Researcher: The target is an ACT domain-containing protein from bacteria, and the sequence may be one domain of it.
Target sequence: MALFTMQVSLPDRPGSLGMLASAIGSAGADIRGLEVLKSEGGTGYDQITVAVPGTDPSDLVEILNSIGGVEVLSIEPVAN
The binder is an antibody Fv, with one heavy chain (HC) and one light chain (LC), each numbered sequentially.
Starting sequences: VH: EVQLQQSGAELVKPGASVKLSCTASGFTAPIGYSHWVKQRPEQGLEWIGRIILNIGSTKYDPKFQGKATITADTSSNSAYLQLSSLTSEDTAVYYCSRSDSAINVDYWGQGTLVTVSA VL: DIQMTQSPSSLSASLGGKVTITCKASQDIDELLAWYQHKPGKGPRLLIHYADRLQPGIPSRFSGSGSGRDYSFSISNLEPEDIATYYCLQEYDGYTFGGGTKLEIK

In silico complex, binder last:
């Protein structure tokens, strides 16, 4: 699997992170790390390290961006 | 209990198009994938492509680009495979599937026979 | 573009015996490999996912193993209902079936 670090904005309320984690799993990706960065105006910002099948994270990005209040702000490969 | 029902057998002429359907019951996952697979007589299984149902995003094996078009209708819990410009090479049984993940494709339909004959 | 080489293409075995089928990937697929049973007139049936994880309701006489490029699938204590064609499927990058193995019971 290829490793990526992404920054994601999501609603800052109970259950939002659980829904995000489930969507990441639906893309076949495995969460390898999570860091809560900040919360501003009801929006949370997290940095998430994920292992993605193959080398193309496009399904993951499309799935996450389809969720109301969720946006993938950046995604960068991590050298192995 | 998830069940997939595929549309009935098709007898079609070369050069025509056909659209096959696959309707799920009991499938309630928030993210859904539907795959289509081809099996020619006396041959193995070939992956055609898949759609992410709630997004409409598709991917195809290069062999089927231009031949196959996969669509979905989330209101009827259905996915479709359209085959264009039919030839005898398209005579096969076509299977659909559902999963709630990009991996672990666990629900499959019964297959639809398409026969292309002059 | 990942190619899957499945061996053997057919085999014949006795009831109560054991068989082993192999799949070799053209590259490392990180255990993202499934095994299917397929019988005429029915859809494929998922037996094993992630190389060695048995699906719910599948008998423990089915097993899988492997890593990297090399994967194996075994059926022990063969029963008449095991007559089928078996396929591996890689799910690492796109989806690719192996060529299949037709199992007969003699």
């Amino acid at each position: 699997m290829a490793l990526f670090t992404m920054q994601v904005s999501l609603p800052d309320r109970p259950g939002s992170l659980g829904m995000l984690a489930s969507a990441i799993g639906s893309a076949g990706a495995d969460i390898r790390g999570l860091e809560v960065l900040k919360s501003e105006g009801g929006t949370g910002y997290d940095q998430i390290t994920v292992a993605v099948p193959g080398t193309d994270p496009s399904d993951l990005v499309e799935i996450l961006n389809s969720i109301g209040g969720v946006e993938v702000l950046s995604i960068e490969p991590v050298a192995n | 209990e998830v069940q997939l029902q595929q549309s009935g057998a098709e007898l079609v002429k070369p050069g025509a198009s056909v659209k096959l359907s696959c309707t799920a019951s009991g499938f309630t996952a928030p993210i859904g994938y539907s795959h289509w697979v081809k099996q020619r007589p006396e041959q193995g299984l070939e992956w055609i492509g898949r759609i992410i149902l709630n997004i409409g995003s598709t991917k195809y094996d290069p062999k089927f680009q231009g031949k196959a078009t996969i669509t979905a209708d989330t209101s009827s819990n259905s996915a479709y495979l359209q085959l264009s410009s039919l030839t005898s090479e398209d005579t096969a049984v076509y299977y659909c599937s559902r999963s709630d993940s990009a991996i672990n494709v666990d629900y499959w339909g019964q297959g639809t026979l398409v026969t292309v004959s002059a | 573009d990942i190619q899957m080489t499945q061996s053997p293409s057919s085999l014949s075995a006795s009831l109560g015996g054991k068989v082993t089928i192999t799949c070799k990937a053209s590259q490392d697929i990180d255990e993202l490999l499934a095994w299917y049973q397929h019988k005429p007139g029915k859809g494929p049936r998922l037996l094993i996912h992630y190389a060695d994880r048995l699906q719910p309701g599948i008998p423990s006489r089915f097993s899988g193993s492997g890593s990297g490029r090399d994967y194996s699938f075994s059926i022990s204590n063969l029963e008449p209902e095991d007559i089928a064609t078996y396929y591996c499927l890689q799910e690492y990058d796109g989806y690719t079936f192996g060529g299949g193995t037709k199992l007969e019971i003699k």
What does the site look like, and how does the starting antibody meet it?

Modeller: All of this, structures and effects alike, is computed at the modelled interface, not measured. The site joins two target helices, one with A23, S26 and A27, the other with D59, E62, I63 and S66, to loop residues M1, P53 and G54. HC covers the helices: HC R50 forms a salt bridge with target D59, HC I31 and HC I52 rest against target I63, and CDR-H3 lies along target S26. LC covers the loops through D30, L32 and Y92. The starting design is the first reference.

Researcher: Take a triple variant: HC Y33R in CDR-H1, HC R50F in CDR-H2 and LC L32W in CDR-L1. What happens?

Modeller: It is predicted to be strongly deleterious, so the reference stays. In the reference, the HC Y33 side chain H-bonds to the backbone of target S26, HC R50 pairs with target D59, and LC L32 touches target M1 and P53. The variant has no reliable predicted pose, so its new contacts can't be read. Losing the positive charge opposite D59 may contribute, but the three mutations are not separated.

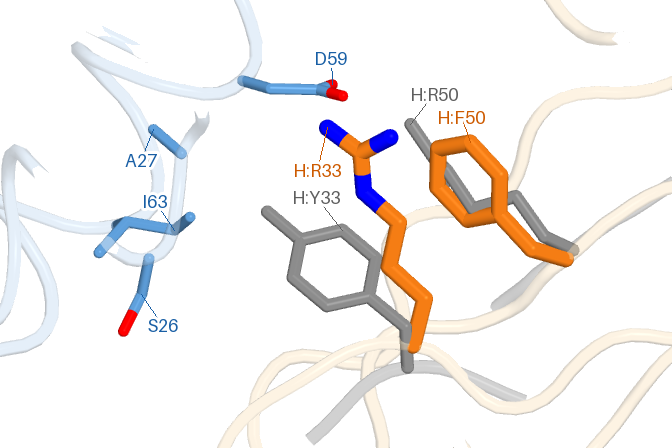
HC Y33R and R50F laid onto the earlier design's pose, with the old side chains in gray, the new ones in orange and target S26, A27, D59 and I63 in blue. Here and below, any dashes link polar atoms that lie close in one sampled model; some don't hold up in repeat predictions, and the text doesn't count them.

Researcher: HC S101 sits in CDR-H3 against target S26. What does the S101T mutation do?

Modeller: It is expected to reduce affinity, and the reference is unchanged. T101 still touches target S26, but contacts around it disappear: HC I52 with target I63, the HC D100 backbone H-bond to S26, and HC A102 with target A27. Threonine is bulkier than serine, which may disturb a tight fit.

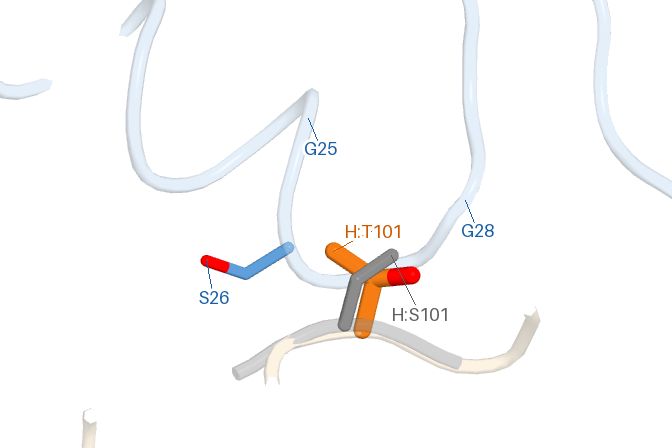
HC S101T beside target G25, S26 and G28.

Researcher: Next, HC I52L in CDR-H2 together with LC D30Y in CDR-L1?

Modeller: The pair is predicted to be neutral, so it is not carried forward. L52 keeps its contact with target D59 but loses I63. On LC, the D30 side chain's H-bond to the backbone of target M1 gives way to Y30 resting on M1. Elsewhere, HC Y33 trades its H-bond to the S26 backbone for one to D59, HC K59 gains an H-bond to target S58, LC Y92 reaches P53, and LC L32 leaves M1. Gains and losses may simply offset each other.

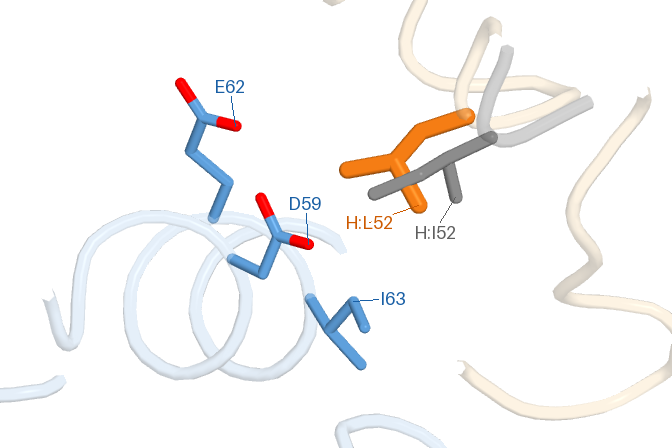
HC I52L near target D59, E62 and I63.

Researcher: What about HC R50K in CDR-H2 plus LC Y92L in CDR-L3?

Modeller: This variant is computed to be strongly unfavorable, and the reference stands. HC R50 holds the salt bridge with target D59; LC Y92 lies against target M1 and G54 and shares a backbone-to-backbone H-bond with G54. The variant again lacks a trustworthy pose. Lysine keeps the positive charge while leucine gives up an aromatic ring, but the predictions don't show which change matters more.

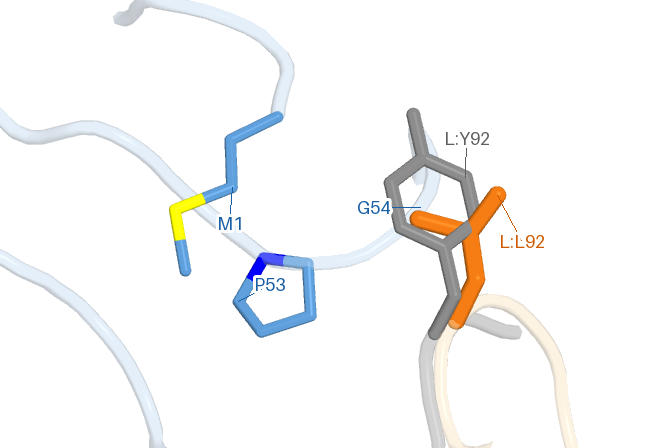
LC Y92L laid onto the earlier design's pose, near target M1, P53 and G54.

Researcher: HC A102 is the CDR-H3 residue touching target A27. How does A102S fare?

Modeller: It is predicted to be deleterious, leaving the reference as it was. The backbone-to-backbone H-bond with target S26 survives, and the S102 side chain H-bonds to the backbone of A27 where alanine made a nonpolar contact. HC K59 also gains an H-bond to target S58. On paper the contacts look no poorer, so they don't explain the loss.

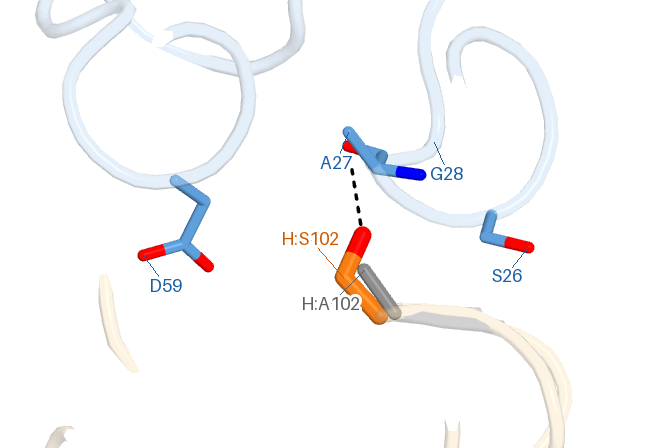
HC A102S with target S26, A27, G28 and D59.

Researcher: Now two LC mutations, L32I in CDR-L1 and E91D in CDR-L3?

Modeller: Together they are expected to reduce affinity; the reference holds. I32 keeps target P53 but drops M1. E91 only grazes P53, and D91 has no lasting target contact, perhaps because its side chain is shorter. LC Y92 picks up P53, while on HC, Y33 loses its H-bond to the S26 backbone and I52 loses I63. The two mutations can't be judged separately.

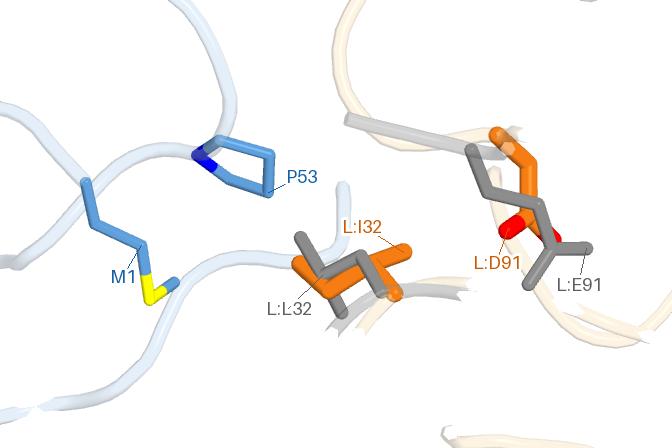
LC L32I and E91D near target M1 and P53.

Researcher: HC I103, in CDR-H3, has no steady contact with the target. What does I103L change?

Modeller: I103L is predicted to be beneficial and becomes the new reference. L103 now rests against target G28. Leucine is the same size as isoleucine but branches differently, which may let it reach this loop.

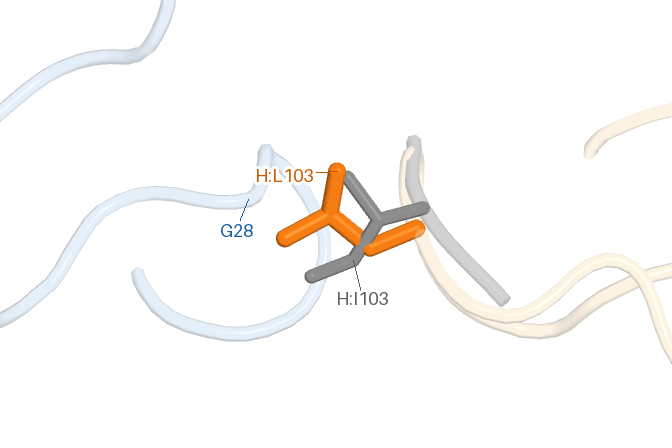
HC I103L beside target G28.

Researcher: With L103 in place, what is the effect of HC S101T?

Modeller: It is computed to be unfavorable in this background too, so the reference remains. S101 here only brushes target G25, S26 and G28, whereas T101 settles against S26. That closer contact does not pay off in the prediction, and threonine's extra bulk is again a plausible reason.

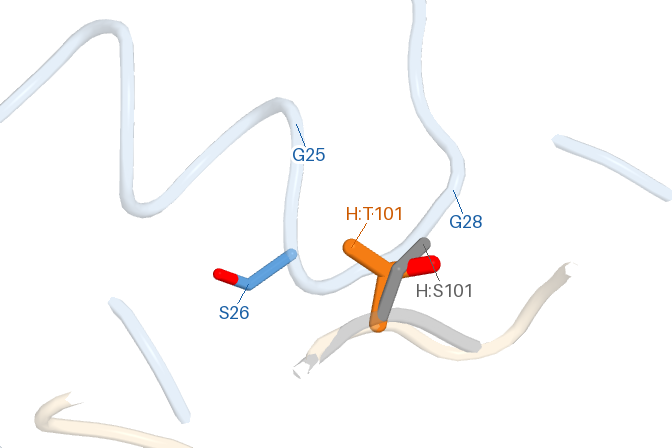
HC S101T in the L103 background, with target G25, S26 and G28.

Researcher: And HC I52V, a smaller residue at the CDR-H2 position facing target D59 and I63?

Modeller: A large loss in affinity is expected, and the reference is kept. I52 touches both D59 and I63; V52 keeps no steady contact with the target. Valine is probably too short to fill the space.

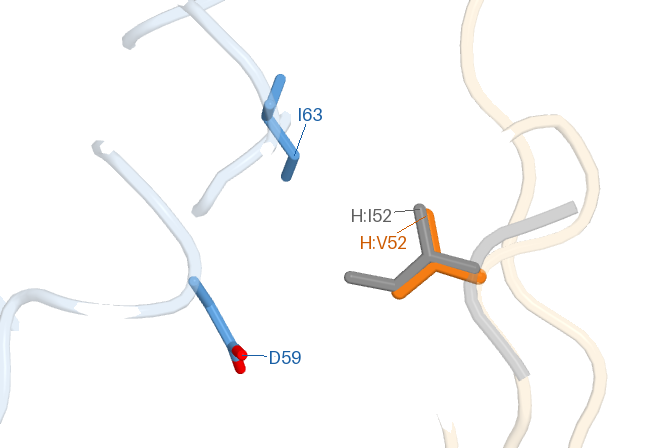
HC I52V near target D59 and I63.

Researcher: Consider HC Y33W in CDR-H1 with HC I55T in CDR-H2.

Modeller: This variant is expected to enhance affinity, and it is the new reference. The W33 side chain keeps the H-bond to the backbone of target S26 and now lies against D59 and I63 rather than S26. T55 touches target E62, where I55 touched I63 and S66. Tryptophan's larger aromatic surface may help, though the share of each mutation is unknown.

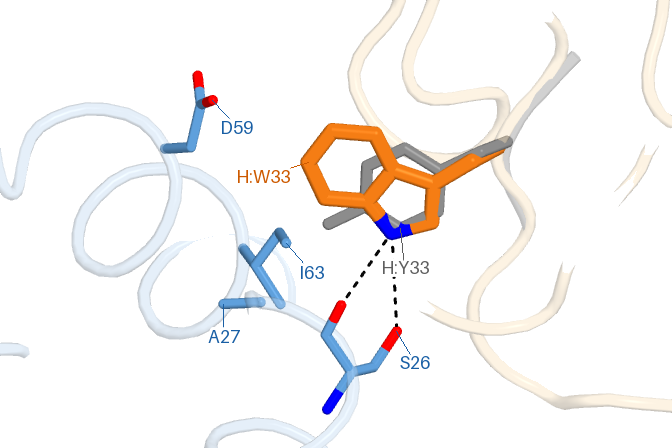
HC Y33W with target S26, A27, D59 and I63.

Researcher: What does LC Y92D do in CDR-L3?

Modeller: It is predicted to be deleterious; the reference does not change. D92 keeps the backbone-to-backbone H-bond with target G54, and its side chain adds H-bonds to the backbones of M1 and G54. HC S101 also gains an H-bond to the G25 backbone and contact with S26. What goes is the tyrosine ring against G54, and the new polar contacts seem not to make up for it.

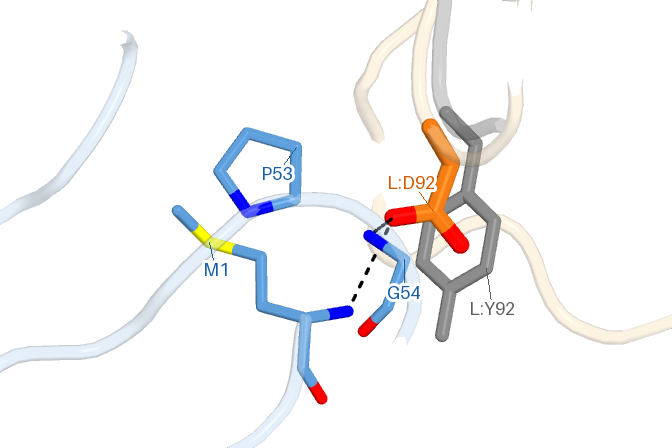
LC Y92D near target M1, P53 and G54.

Researcher: HC R50W, on its own?

Modeller: The mutation is computed to be strongly unfavorable, so R50 stays in the reference. Arginine's salt bridge with target D59 is its main contact, and the tryptophan variant yields no dependable pose. An uncharged side chain cannot replace that charge pairing, which is the likeliest reason.

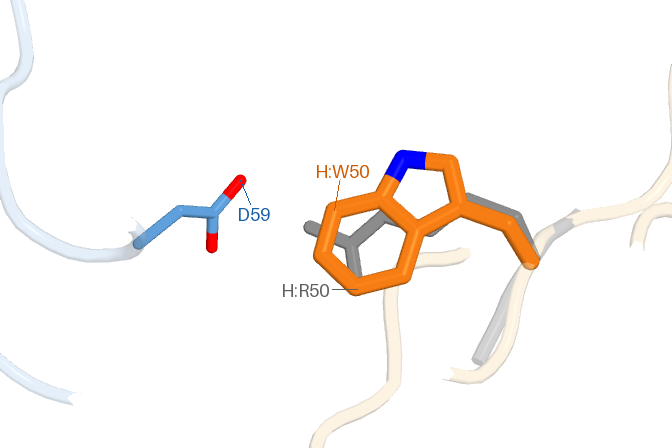
HC R50W laid onto the earlier design's pose, near target D59.

Researcher: Then three HC mutations: T55I and S57K in CDR-H2, and D100E in CDR-H3?

Modeller: The combination is predicted to be beneficial and becomes the reference. I55 touches target E62, as T55 did. S57 had one H-bond to E62; K57 forms salt bridges with both D59 and E62 and an H-bond to S58. The backbone of E100 keeps the H-bond to S26. HC S101 gains an H-bond to the G25 backbone and contact with S26, while W33 loses I63 and K59 loses its salt bridge with D59. A positive charge between two acids plausibly helps, but no variant isolates it.

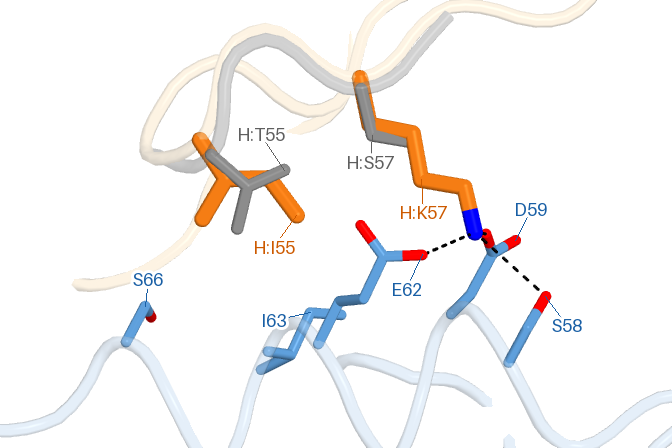
HC S57K and T55I with target S58, D59, E62, I63 and S66.

Researcher: How about HC I31Y in CDR-H1, LC L32V in CDR-L1 and LC E91I in CDR-L3?

Modeller: That variant is expected to reduce affinity greatly, and the reference stands. Y31 keeps I31's contacts with target A23, S26 and I63 and adds a backbone H-bond to S26. HC W33 gains A27 and HC L103 gains P53. On LC, V32 loses both M1 and P53, and I91 has no steady contact where E91 grazed P53. The shorter valine may undo the grip on the loops, but the mutations were not tested apart.

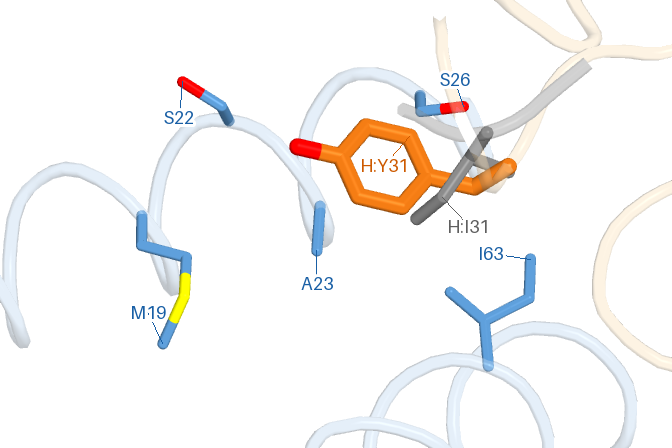
HC I31Y near target M19, S22, A23, S26 and I63.

Researcher: Last position to ask about: HC L103F, in CDR-H3?

Modeller: L103F is computed to be unfavorable, so L103 remains. F103 touches P53 as well as G28, and HC W33 gains A27. Against that, W33 loses D59, HC S101 loses its H-bond to the G25 backbone, and LC L32 loses M1. The bulkier ring may push neighbors out of place.

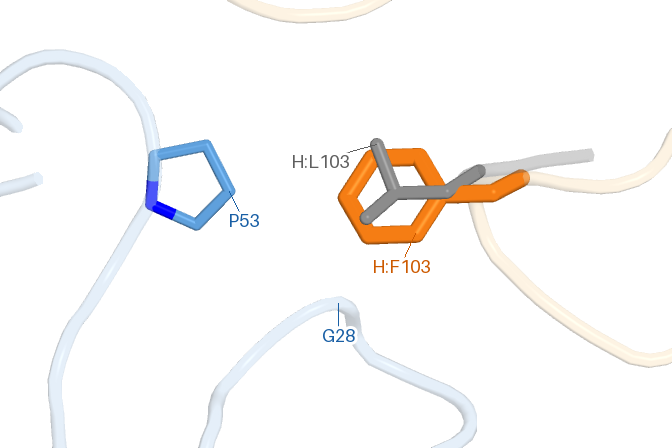
HC L103F beside target G28 and P53.

Researcher: Which design is the overall best, then?

Modeller: It is the reference from the T55I, S57K and D100E variant. Compared with the starting design it carries HC Y33W, S57K, D100E and I103L, with isoleucine back at HC 55, and it is predicted to be strongly beneficial overall.
Final sequences: VH: EVQLQQSGAELVKPGASVKLSCTASGFTAPIGWSHWVKQRPEQGLEWIGRIILNIGKTKYDPKFQGKATITADTSSNSAYLQLSSLTSEDTAVYYCSRSESALNVDYWGQGTLVTVSA VL: DIQMTQSPSSLSASLGGKVTITCKASQDIDELLAWYQHKPGKGPRLLIHYADRLQPGIPSRFSGSGSGRDYSFSISNLEPEDIATYYCLQEYDGYTFGGGTKLEIK

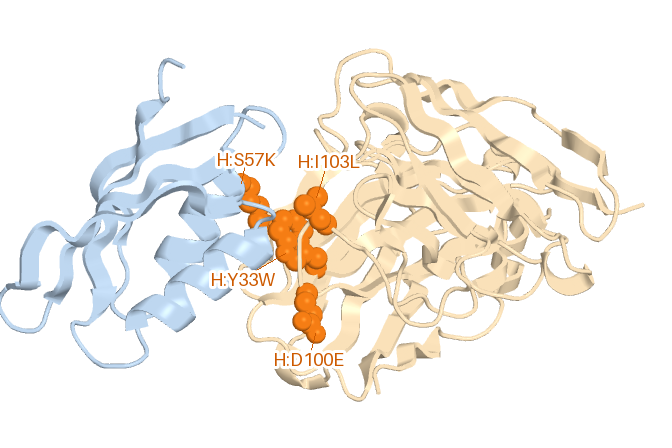
The whole final complex, with the target in pale blue, the binder in pale orange and the side chains that differ from the start as orange spheres.

Researcher: What does this target want from a binder?

Modeller: The predictions favor positive charge facing the acidic helix. HC R50 pairs with target D59, and every variant that replaces it is strongly deleterious, though only R50W tests it alone. Lysine at HC 57 looks useful near D59 and E62, with the caveat that it arrived with two other mutations.

Around that charge, they favor side chains of the right size. HC 52 wants isoleucine: valine is too small, while leucine is neutral alongside LC D30Y. HC 103 favors leucine over isoleucine or phenylalanine. HC 101 favors small serine over threonine in both backgrounds, and HC 102 favors alanine over serine. Tryptophan at HC 33 looks promising, but it came with I55T. HC 55 itself stays unsettled, since isoleucine and threonine each appear in improved combinations.

At the loops, LC 92 favors an aromatic tyrosine over aspartate. LC L32 is best kept for its contacts with M1 and P53, although its replacements were only tried in combinations. What to avoid is giving up the charge at HC 50, shrinking HC 52, or adding bulk in CDR-H3 just to gain a contact: several variants gain contacts and are still predicted to be worse.